Designing a minibinder against a quaternary amine transport ATP-binding protein

The target is the Quaternary amine transport ATP-binding protein; the sequence shown may be one domain of it.

Target sequence: MTQKSEATVKIACRNVWKIYGNTPNSYFDHPTGSASDNIPELVDKIRQNGAIPAAADVSFDVNEGEIFVIMGLSGSGKSTMVRCLSRLVEPTRGEILLDGEDLLKKNKSELIDIRRHKMGMVFQSFGLLPHLSVAENISFPLSLQGLSAKEQHEKTARVIELVGLEGREKSFPRQLSGGQQQRVGIARSLAVEPELWFLDEPFSALDPLIRRQMQDEFLRIQSTLKKSIVFITHDFLEALRIADRMMIMRDGMVVQIGTPAELIINPADDYVAEFTSDVPLARVLLARDVIDDTATVQAGMFEVQETVCVEDLLCHLAIHRGGVAVAQNGNPIGVVTPTSVVCALSKGSEVKPDTTRQQEAG

Starting binder, 84 residues: SEEELLKEIISHILKYMVEFAKKHGYPVSEQDIEDDYMFLLFYFDSAESVLDEFEKQLDKLIEEADDEDRKLYKKVKKKLKKFR

Folding the sequences together gives this model.
């Protein structure tokens, strides 16, 4: 068993609500903590009164260096959450803690300073200023920090190299492919060297082949920068590929939070299970996802990388019946056994008894 | 209020950006407009700061533009001055 270091929380939501409508504060007796013993009933009451609970009782943590994906369909609340986290929208209730400090207690001047210096944002559209060149778009947030022209140029050149846009500095958005335009948006958001990086459906406007290439590039950049990331998507396969942990939202509420493997193997309800129903588990689950907690690394074990998919492990397990060691950066982190693989794959294929089903979500 | 003035100025800036983009064959959707609005709100907290930045941009563009684009940029600059 790999010993787990304690994670430092970068940003946290605690019982966050956003209600659109008249008198949104009228539903709450106090500004923080749990709003009700029965959150689904409160949500129903708010809707019956004609208000829109765009976010309801949302709680989660994002750790330093973590890719946290918020996943949901249109109307799920995912865009409302990213706007609340950045304080572009003021929550109706709750707490949002950045490095332990509540953003709801910050004034306008403090909030703009935080957004300009600690945060970066990538939106679904390209968001590029069409009258500015690539370099001018990328340097735009830097100009608002009061940096000298020399400092702006140096920082801009650095992120242009990072995203592979050398030679395009004087081009305009209309002269770029969609993928190149998104690279400009990514560079612009990173130029200020943010501590917290928001990406709101950043690849949804791209065709499938370019989307995959941009996902690979995003992961490459993240492997270097190790930013704390909130990534918004409606594409479950994108979420599986990118996320360290993910949160599935529905109708403004959290349905489930977990690793991609946890959501696939142990979905909280039929809604989550539907997203995972046709996922080829052996191709998606990795060696690190199916470690046998009852087995220990032994000297001389055959070793695989943590990122090898389960399908590719099967031939090794046929030969090495006692298991194979799993390595992370050359260091053993656990053992995969035929038992742990079979258990993981059978849970994803488990047929539920058709007798009675208890509803857990409101 | 200052917040309402800021939002009004940003809306005018976006109208100019859409006009410019259409003129140069750069397609603009409703989602593009919404995201550009939120992008500008993300970085600006005062009317003065957004006016200072965009007047600076317009001055540079006026120097470099052809006659048709220069006319558009001068029109926008004149309109932004009304907010001061």
């Amino acid at each position: 068993m790999t010993q787990k270091s304690e994670a430092t929380v970068k940003i946290a939501c605690r019982n966050v609500w956003k209600i659109y409508g008249n008198t949104p504060n009228s539903y709450f007796d106090h500004p923080t903590g749990s709003a009700s013993d029965n959150i689904p009933e409160l949500v129903d009451k708010i809707r019956q009164n004609g208000a829109i609970p765009a976010a309801a009782d949302v709680s989660f943590d994002v750790n330093e260096g973590e890719i946290f994906v918020i996943m949901g369909l249109s109307g799920s609340g995912k865009s409302t959450m990213v706007r609340c986290l950045s304080r572009l929208v003021e929550p109706t209730r709750g707490e949002i803690l950045l490095d332990g400090e509540d953003l709801l207690k910050k004034n306008k001047s403090e909030l703009i300073d935080i957004r300009r210096h600690k945060m970066g944002m990538v939106f679904q559209s390209f968001g590029l200023l069409p009258h500015l060149s690539v370099a001018e778009n990328i340097s735009f947030p830097l100009s608002l920090q009061g940096l000298s022209a020399k400092e702006q140029h140096e920082k801009t050149a650095r992120v242009i190299e990072l995203v592979g846009l050398e030679g395009r500095e004087k081009s305009f958005p209309r002269q770029l492919s969609g993928g190149q335009q998104q690279r400009v948006g990514i560079a612009r958001s990173l130029a200020v060297e943010p501590e917290l990086w928001f990406l709101d459906e950043p690849f949804s406007a791209l065709d499938p082949l370019i989307r995959r290439q941009m996902q690979d590039e995003f992961l490459r950049i993240q492997s270097t920068l190790k930013k704390s990331i909130v990534f918004i998507t409606h594409d479950f396969l994108e979420a599986l590929r990118i996320a360290d942990r993910m949160m599935i939202m529905r109708d403004g509420m959290v349905v489930q939070i977990g690793t991609p493997a946890e959501l696939i193997i142990n979905p909280a309800d039929d809604y989550v299970a539907e997203f995972t129903s046709d996922v080829p588990l052996a191709r998606v689950l990795l060696a690190r996802d199916v470690i046998d907690d009852t087995a220990t690394v032994q000297a001389g074990m055959f070793e695989v990388q943590e990122t090898v998919c389960v399908e590719d492990l099967l031939c090794h397990l046929a030969i090495h019946r006692g298991g194979v060691a799993v390595a992370q950066n050359g260091n053993p982190i656990g053992v995969v056994t035929p038992t742990s693989v079979v258990c993981a794959l059978s849970k994803g294929s488990e047929v539920k008894p058709d007798t009675t089903r208890q509803q857990e979500a409101g | 209020s200052e917040e309402e003035l800021l939002k009004e100025i940003i809306s005018h800036i976006l109208k100019y950006m859409v006009e410019f983009a259409k003129k140069h064959g750069y397609p603009v959707s409703e989602q593009d407009i919404e995201d550009d609005y939120m992008f500008l709100l993300f970085y600006f907290d005062s009317a003065e700061s957004v006016l200072d930045e965009f007047e600076k941009q317009l001055d540079k563009l006026i120097e470099e533009a052809d006659d048709e684009d220069r006319k558009l940029y001068k029109k926008v600059k004149k309109k932004l001055k009304k907010f001061r």

Every structure and every change in binding below is computed, not measured: it reflects how a structure prediction model rates the interface of each variant.

1. The first substitution is p.Met17Ile, in helix 1 of the binder. Seemingly, the p.Met17Ile variant's predicted affinity for the target is the same as that of the incumbent, here the starting design. Met17 lies against Leu129, Pro130 and His131 of the target. Ile17 keeps Pro130 and His131 but no longer reaches Leu129. Both side chains are nonpolar and similar in size, which probably explains why the exchange costs so little. The starting design remains the incumbent.

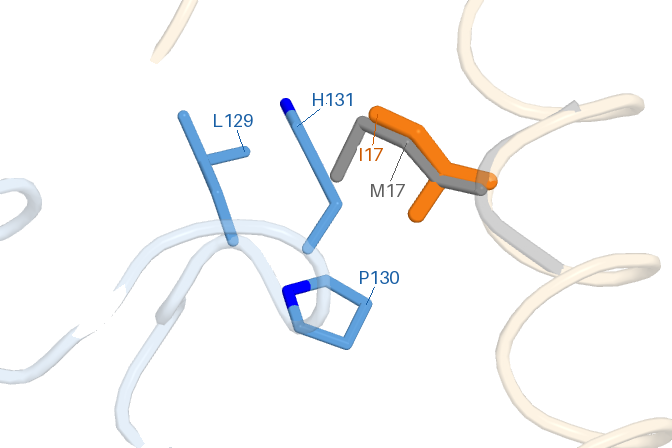
Close-up of p.Met17Ile with the old side chain in gray, the new one in orange and target residues Leu129, Pro130 and His131 in blue. Dashes in these pictures mark polar contacts in a single prediction; only those that persist from model to model count as bonds in the text.

2. Next comes p.Asp35Phe, in helix 2 of the binder. The predicted effect of p.Asp35Phe on binding, judged against the incumbent, is a reduction. The Asp35 side chain touches the target's Phe123 and hydrogen-bonds to Ser125, as well as to the backbone of Gln124 and Ser125. Phe35 still rests against Phe123, Gln124 and Ser125, but it has no polar group with which to make those hydrogen bonds. Elsewhere, the backbone hydrogen bond from the binder's Asp45 to the target's Lys108 disappears. A likely reading is that a bulky aromatic ring, with no hydrogen bonds to offer, suits this spot poorly. The starting design stays in place.

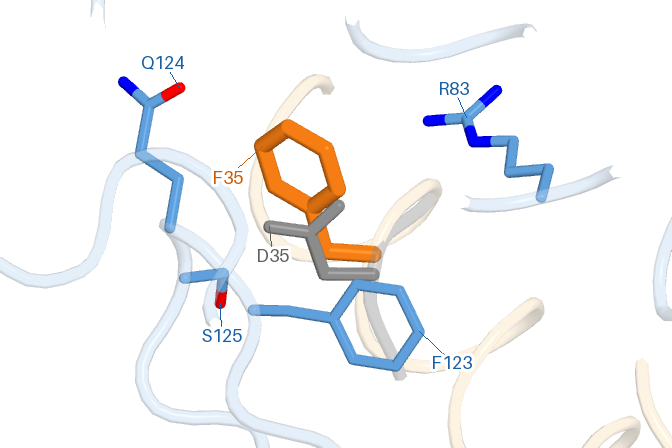
Close-up of p.Asp35Phe with target residues Arg83, Phe123, Gln124 and Ser125.

3. The neighboring position is changed by p.Asp36Leu, also in helix 2. Tried p.Asp36Leu; binding to the target rises, per model. Asp36 touches only Gly127 of the target. Leu36 covers Gly127 and also Leu128 and Leu129, so the contact extends along the loop. Asp36 makes no salt bridge or hydrogen bond here, so its charge appears to earn nothing, and an uncharged side chain may simply sit more comfortably beside this largely nonpolar stretch. The substitution is carried forward, and the design with Leu36 becomes the incumbent.

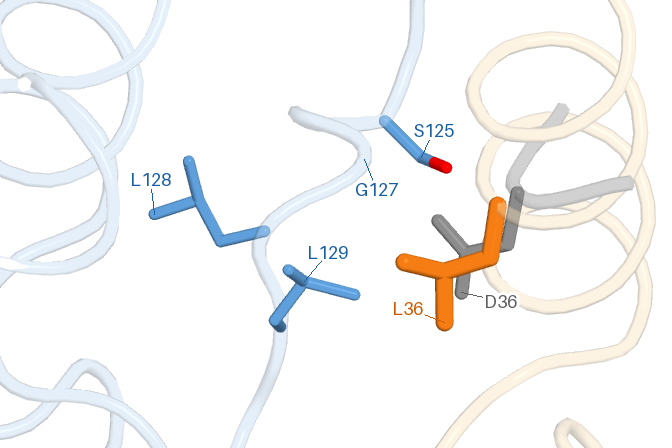
Close-up of p.Asp36Leu with target residues Ser125, Gly127, Leu128 and Leu129.

4. The same position is now changed by p.Leu36Thr. Against the target, the p.Leu36Thr variant performs on par with the incumbent in the model's estimate. Leu36 rests against Gly127, Leu128 and Leu129, whereas the shorter, partly polar Thr36 only grazes the same three residues. The thinner contact would suggest a loss, yet none is predicted, so the contacts alone do not explain the result. One feature the two side chains share is that neither carries a charge. Leu36 is retained.

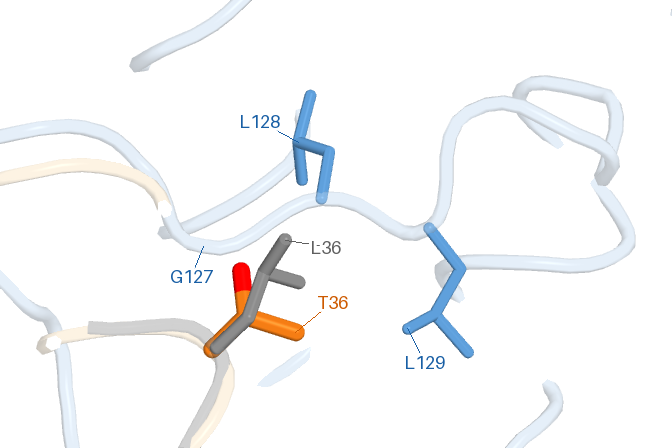
Close-up of p.Leu36Thr with target residues Gly127, Leu128 and Leu129.

5. Attention moves to helix 1 with p.Tyr16Phe. Applied to the incumbent, p.Tyr16Phe favors binding, by the model's reckoning. Tyr16 has no steady contact with the target, while Phe16 settles against the target's His131. The substitution removes a single hydroxyl group and keeps the aromatic ring. Losing that polar group probably makes it easier for the ring to lie against the histidine. Nearby, the binder's Asp35 also gains contact with the target's Ser125. Phe16 is carried forward, so the incumbent now has both Leu36 and Phe16.

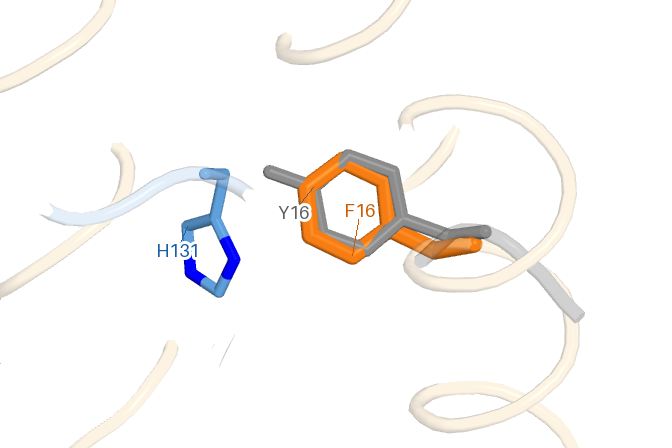
Close-up of p.Tyr16Phe with target residue His131.

6. In the middle of helix 2, the substitution is p.Phe39Val. p.Phe39Val on the binder: predicted binding flat vs. the incumbent. Phe39 spans four target residues, Phe123, Leu129, Phe140 and Arg188. The smaller Val39 touches only Phe123 and Gly127. Its neighbors on the binder rearrange: Tyr43 gains Phe140 but gives up Arg116, Phe54 leaves Phe140, Lys60 forms a salt bridge with the target's Glu136, and Leu61 reaches His131. These new contacts may offset what the lost ring provided, though the model cannot separate their shares. Phe39 stays.

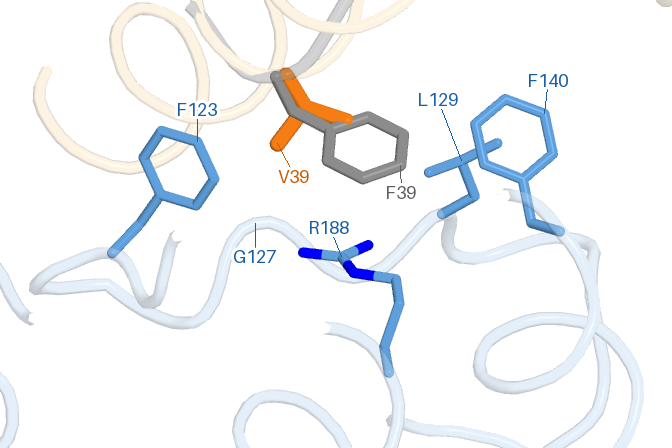
Close-up of p.Phe39Val with target residues Phe123, Gly127, Leu129, Phe140 and Arg188.

7. Near the start of helix 1, the substitution is p.Glu3Asp. Seemingly, the p.Glu3Asp variant's affinity for the target, compared with that of the incumbent, is the same, as far as the model can tell. Glu3 has no steady contact with the target. Asp3, one carbon shorter but equally negative, forms a salt bridge with the target's Lys108. The charges are well matched, yet the new pair brings no predicted gain. Perhaps a salt bridge at the edge of the interface, exposed to water, adds little. Glu3 stays.

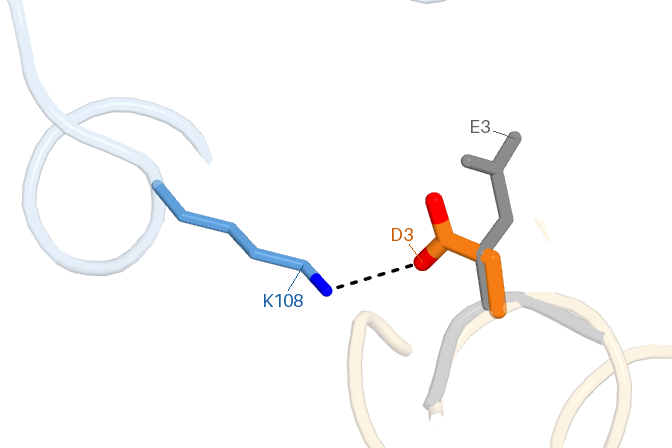
Close-up of p.Glu3Asp with target residue Lys108.

8. Helix 3 is sampled with p.Glu53Leu. The effect of p.Glu53Leu on binding, judged against the incumbent, is expected to be neutral. Glu53 lies against Phe140 and Leu144 of the target, and Leu53 lies against the same two. A nonpolar side chain looks the more natural partner for a phenylalanine and a leucine, but the list of contacts does not change, and neither does the predicted binding. Glu53 remains.

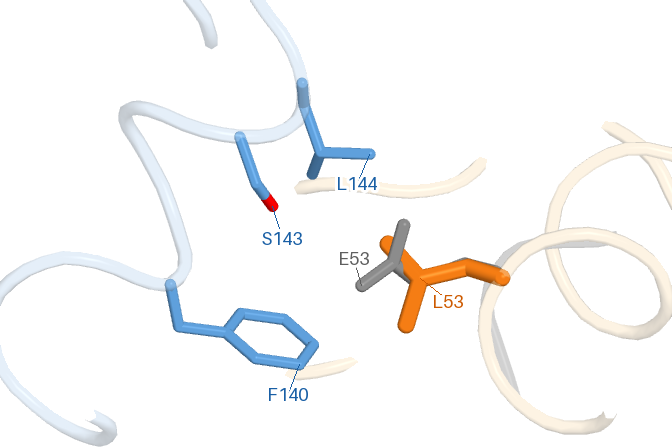
Close-up of p.Glu53Leu with target residues Phe140, Ser143 and Leu144.

9. Back in helix 2, the substitution is p.Met38Glu. Tried p.Met38Glu; binding to the target holds steady, per model. Met38 touches the target's Arg83, Leu88 and Phe123. Glu38 keeps Arg83 and Leu88, loses Phe123 and adds a salt bridge with Arg83. In the same model, however, the binder's Glu34 gives up its own salt bridge with Arg83, and Asp35 loses touch with Ser125. The likely reason for the flat result is that one acidic partner for the arginine has replaced another, with no net gain in charge pairing. Met38 is kept.

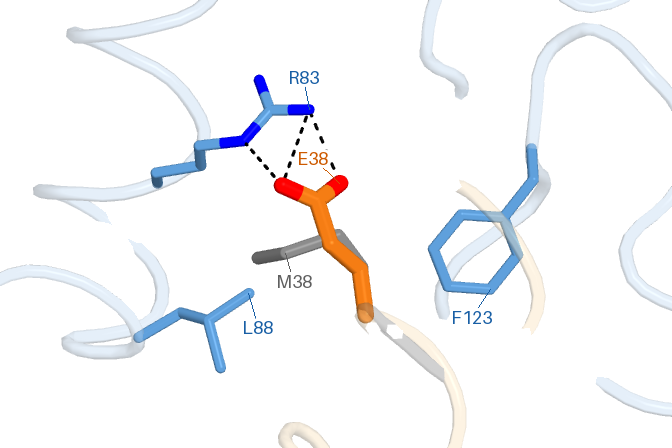
Close-up of p.Met38Glu with target residues Arg83, Leu88 and Phe123.

10. One turn earlier in helix 2 sits the substitution p.Asp32Ala. Against the target, the p.Asp32Ala variant is predicted to perform on par with the incumbent. Asp32 makes only a glancing contact with the target's Ser125, and Ala32 does the same. Since the original side chain has so little hold on the target, trimming it and removing its charge has little to disturb. Asp32 stays.

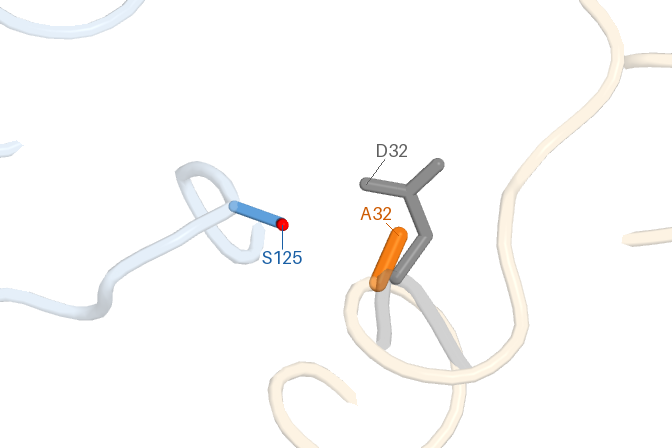
Close-up of p.Asp32Ala with target residue Ser125.

11. The same residue is changed again, this time by p.Asp32Thr. Applied to the incumbent, p.Asp32Thr is binding-neutral in the prediction. Thr32, like Asp32, only brushes the target's Ser125, and no hydrogen bond appears, although threonine has a hydroxyl group that could form one. The position seems to lie at the margin of the contact, where the identity of the side chain matters little. Asp32 stays.

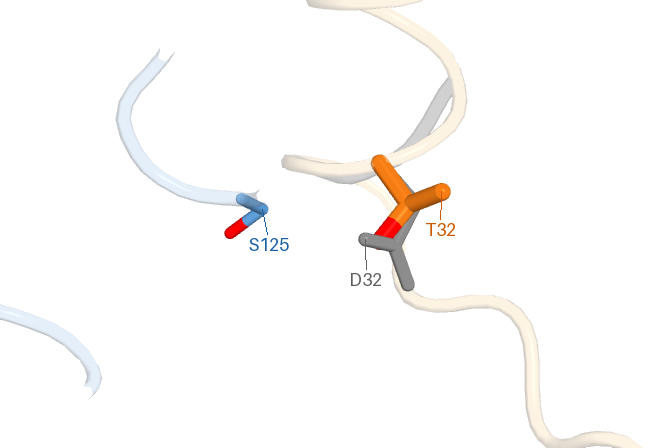
Close-up of p.Asp32Thr with target residue Ser125.

12. Position 36 returns with p.Leu36Gln. p.Leu36Gln on the binder: modelled binding flat vs. the incumbent. Leu36 covers Gly127, Leu128 and Leu129 of the target. Gln36 keeps Gly127 and gives up its packing against the two leucines, but its side chain hydrogen-bonds to the backbone of Leu128. Elsewhere, the binder's Leu61 gains His131 while Glu53 loses Leu144. The new hydrogen bond may make up for the lost nonpolar contact. Leu36 is retained.

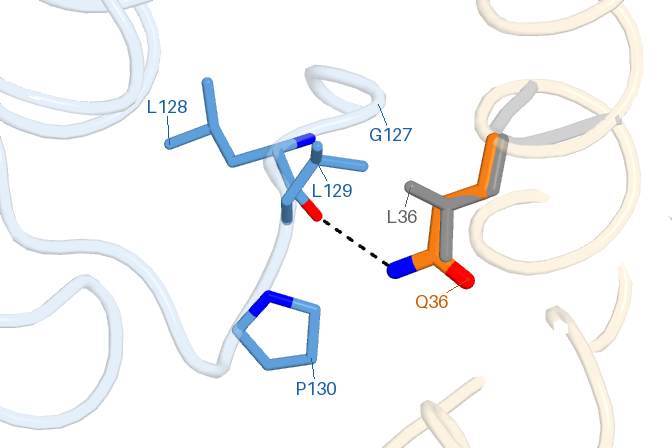
Close-up of p.Leu36Gln with target residues Gly127, Leu128, Leu129 and Pro130.

13. Position 35 is also revisited, with p.Asp35Leu. Seemingly, the p.Asp35Leu variant's affinity for the target is, by prediction, the same as that of the incumbent. Asp35 touches Phe123 and Ser125 and hydrogen-bonds to the backbone of Gln124 and Ser125. Leu35 gives up those hydrogen bonds and rests against Phe123, Gln124 and Ser125. The binder's Gln31 also loses Ser125, and Glu34 loses its salt bridge with Arg83. Phe35, tried earlier in the starting design, lost the hydrogen bonds too and was predicted to bind worse. Leucine's smaller bulk may be the difference, although the two backgrounds are not identical. Asp35 stays.

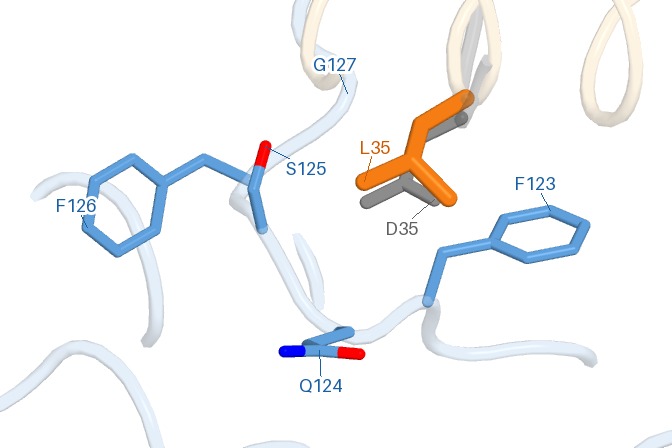
Close-up of p.Asp35Leu with target residues Phe123, Gln124, Ser125, Phe126 and Gly127.

14. In the loop after helix 2, the substitution is p.Phe44Leu. The effect of p.Phe44Leu on binding, judged against the incumbent, is neutral in the model. Phe44 lies against Phe140 and Leu144 of the target, and Leu44 holds on to both. Around it, the binder's Phe42 gains Gly120 and Leu61 gains His131, while Glu53 loses Leu144 and Phe54 loses Phe140. Leucine is smaller but still nonpolar, which probably suffices for this greasy patch. Phe44 remains.

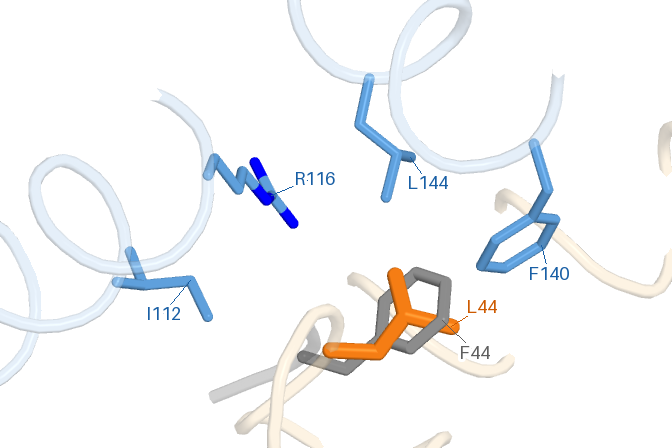
Close-up of p.Phe44Leu with target residues Ile112, Arg116, Phe140 and Leu144.

15. Helix 3 is sampled again with p.Gln57Met. Tried p.Gln57Met; binding to the target is unchanged, per model. Gln57 hydrogen-bonds to the target's His131 and touches Leu132. Met57 cannot make that hydrogen bond, but it rests against His131, Leu132 and Phe140. Near Ser125, the backbones of the binder's Gln31 and Asp32 each gain a hydrogen bond to that serine, and Asp35 exchanges packing against it for a hydrogen bond. Nonpolar contact plausibly stands in for the lost polar one at position 57. Gln57 stays.

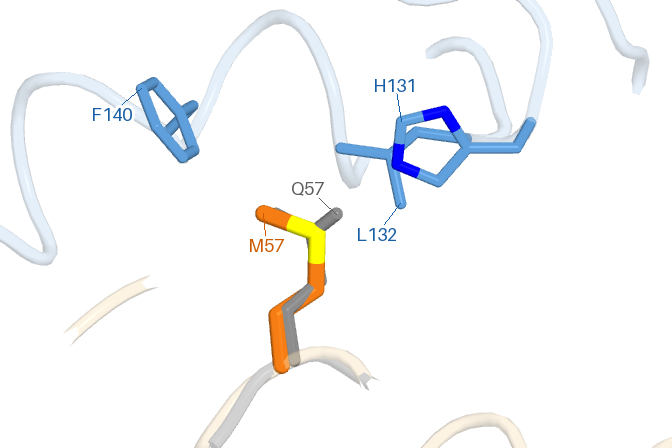
Close-up of p.Gln57Met with target residues His131, Leu132 and Phe140.

The best design overall is therefore the incumbent from step 5. It differs from the starting design by p.Asp36Leu and p.Tyr16Phe, and it is predicted to bind better than that design.

Final binder: SEEELLKEIISHILKFMVEFAKKHGYPVSEQDIEDLYMFLLFYFDSAESVLDEFEKQLDKLIEEADDEDRKLYKKVKKKLKKFR

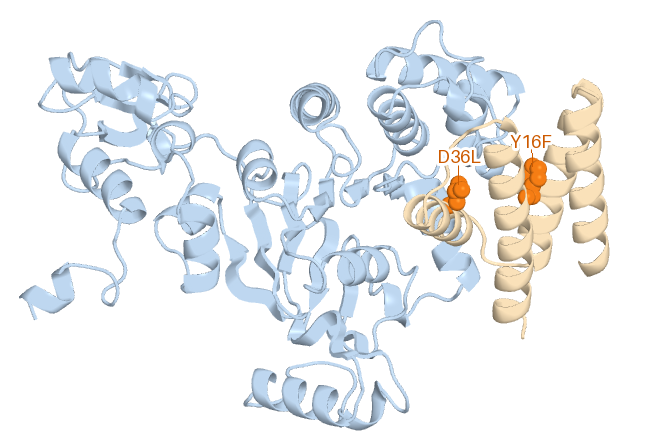
The whole final complex, with the target in pale blue, the binder in pale orange and the side chains that differ from the start as orange spheres.

What this target wants from a binder, as far as the predictions go, is mostly a nonpolar face with a few well-placed polar contacts. In helix 1, Phe16, Met17, Phe20 and Ala21 cover the target's Pro130 and His131 region. The predictions favor phenylalanine over tyrosine at position 16, and isoleucine serves as well as methionine at 17. In helix 2, position 36 faces the loop from Gly127 to Leu129 and favors an uncharged side chain: leucine improves on aspartate, while threonine and glutamine match leucine. Broad nonpolar contact there is therefore not strictly required.

Further along, Phe39, Phe42, Tyr43 and Phe44 reach into the target's helices and strands. Valine is tolerated at 39 and leucine at 44, so neither ring looks essential by itself. Phe42 and Tyr43, which also form backbone hydrogen bonds to Arg115 and Arg116, were never varied, nor was Tyr26, which hydrogen-bonds to Gln181. Their importance is suggested only by their contacts.

The predictions advise against phenylalanine at position 35. Aspartate and leucine both serve there, so losing the hydrogen bonds need not be costly. They also give little reason to leave an unpaired acid at 36, or to expect much from extra salt bridges: Asp3 with Lys108 adds nothing, and Glu38 merely takes over Arg83 from Glu34. Positions 32, 53 and 57 accept the changes tried, which leaves them free to serve other needs, such as solubility or folding.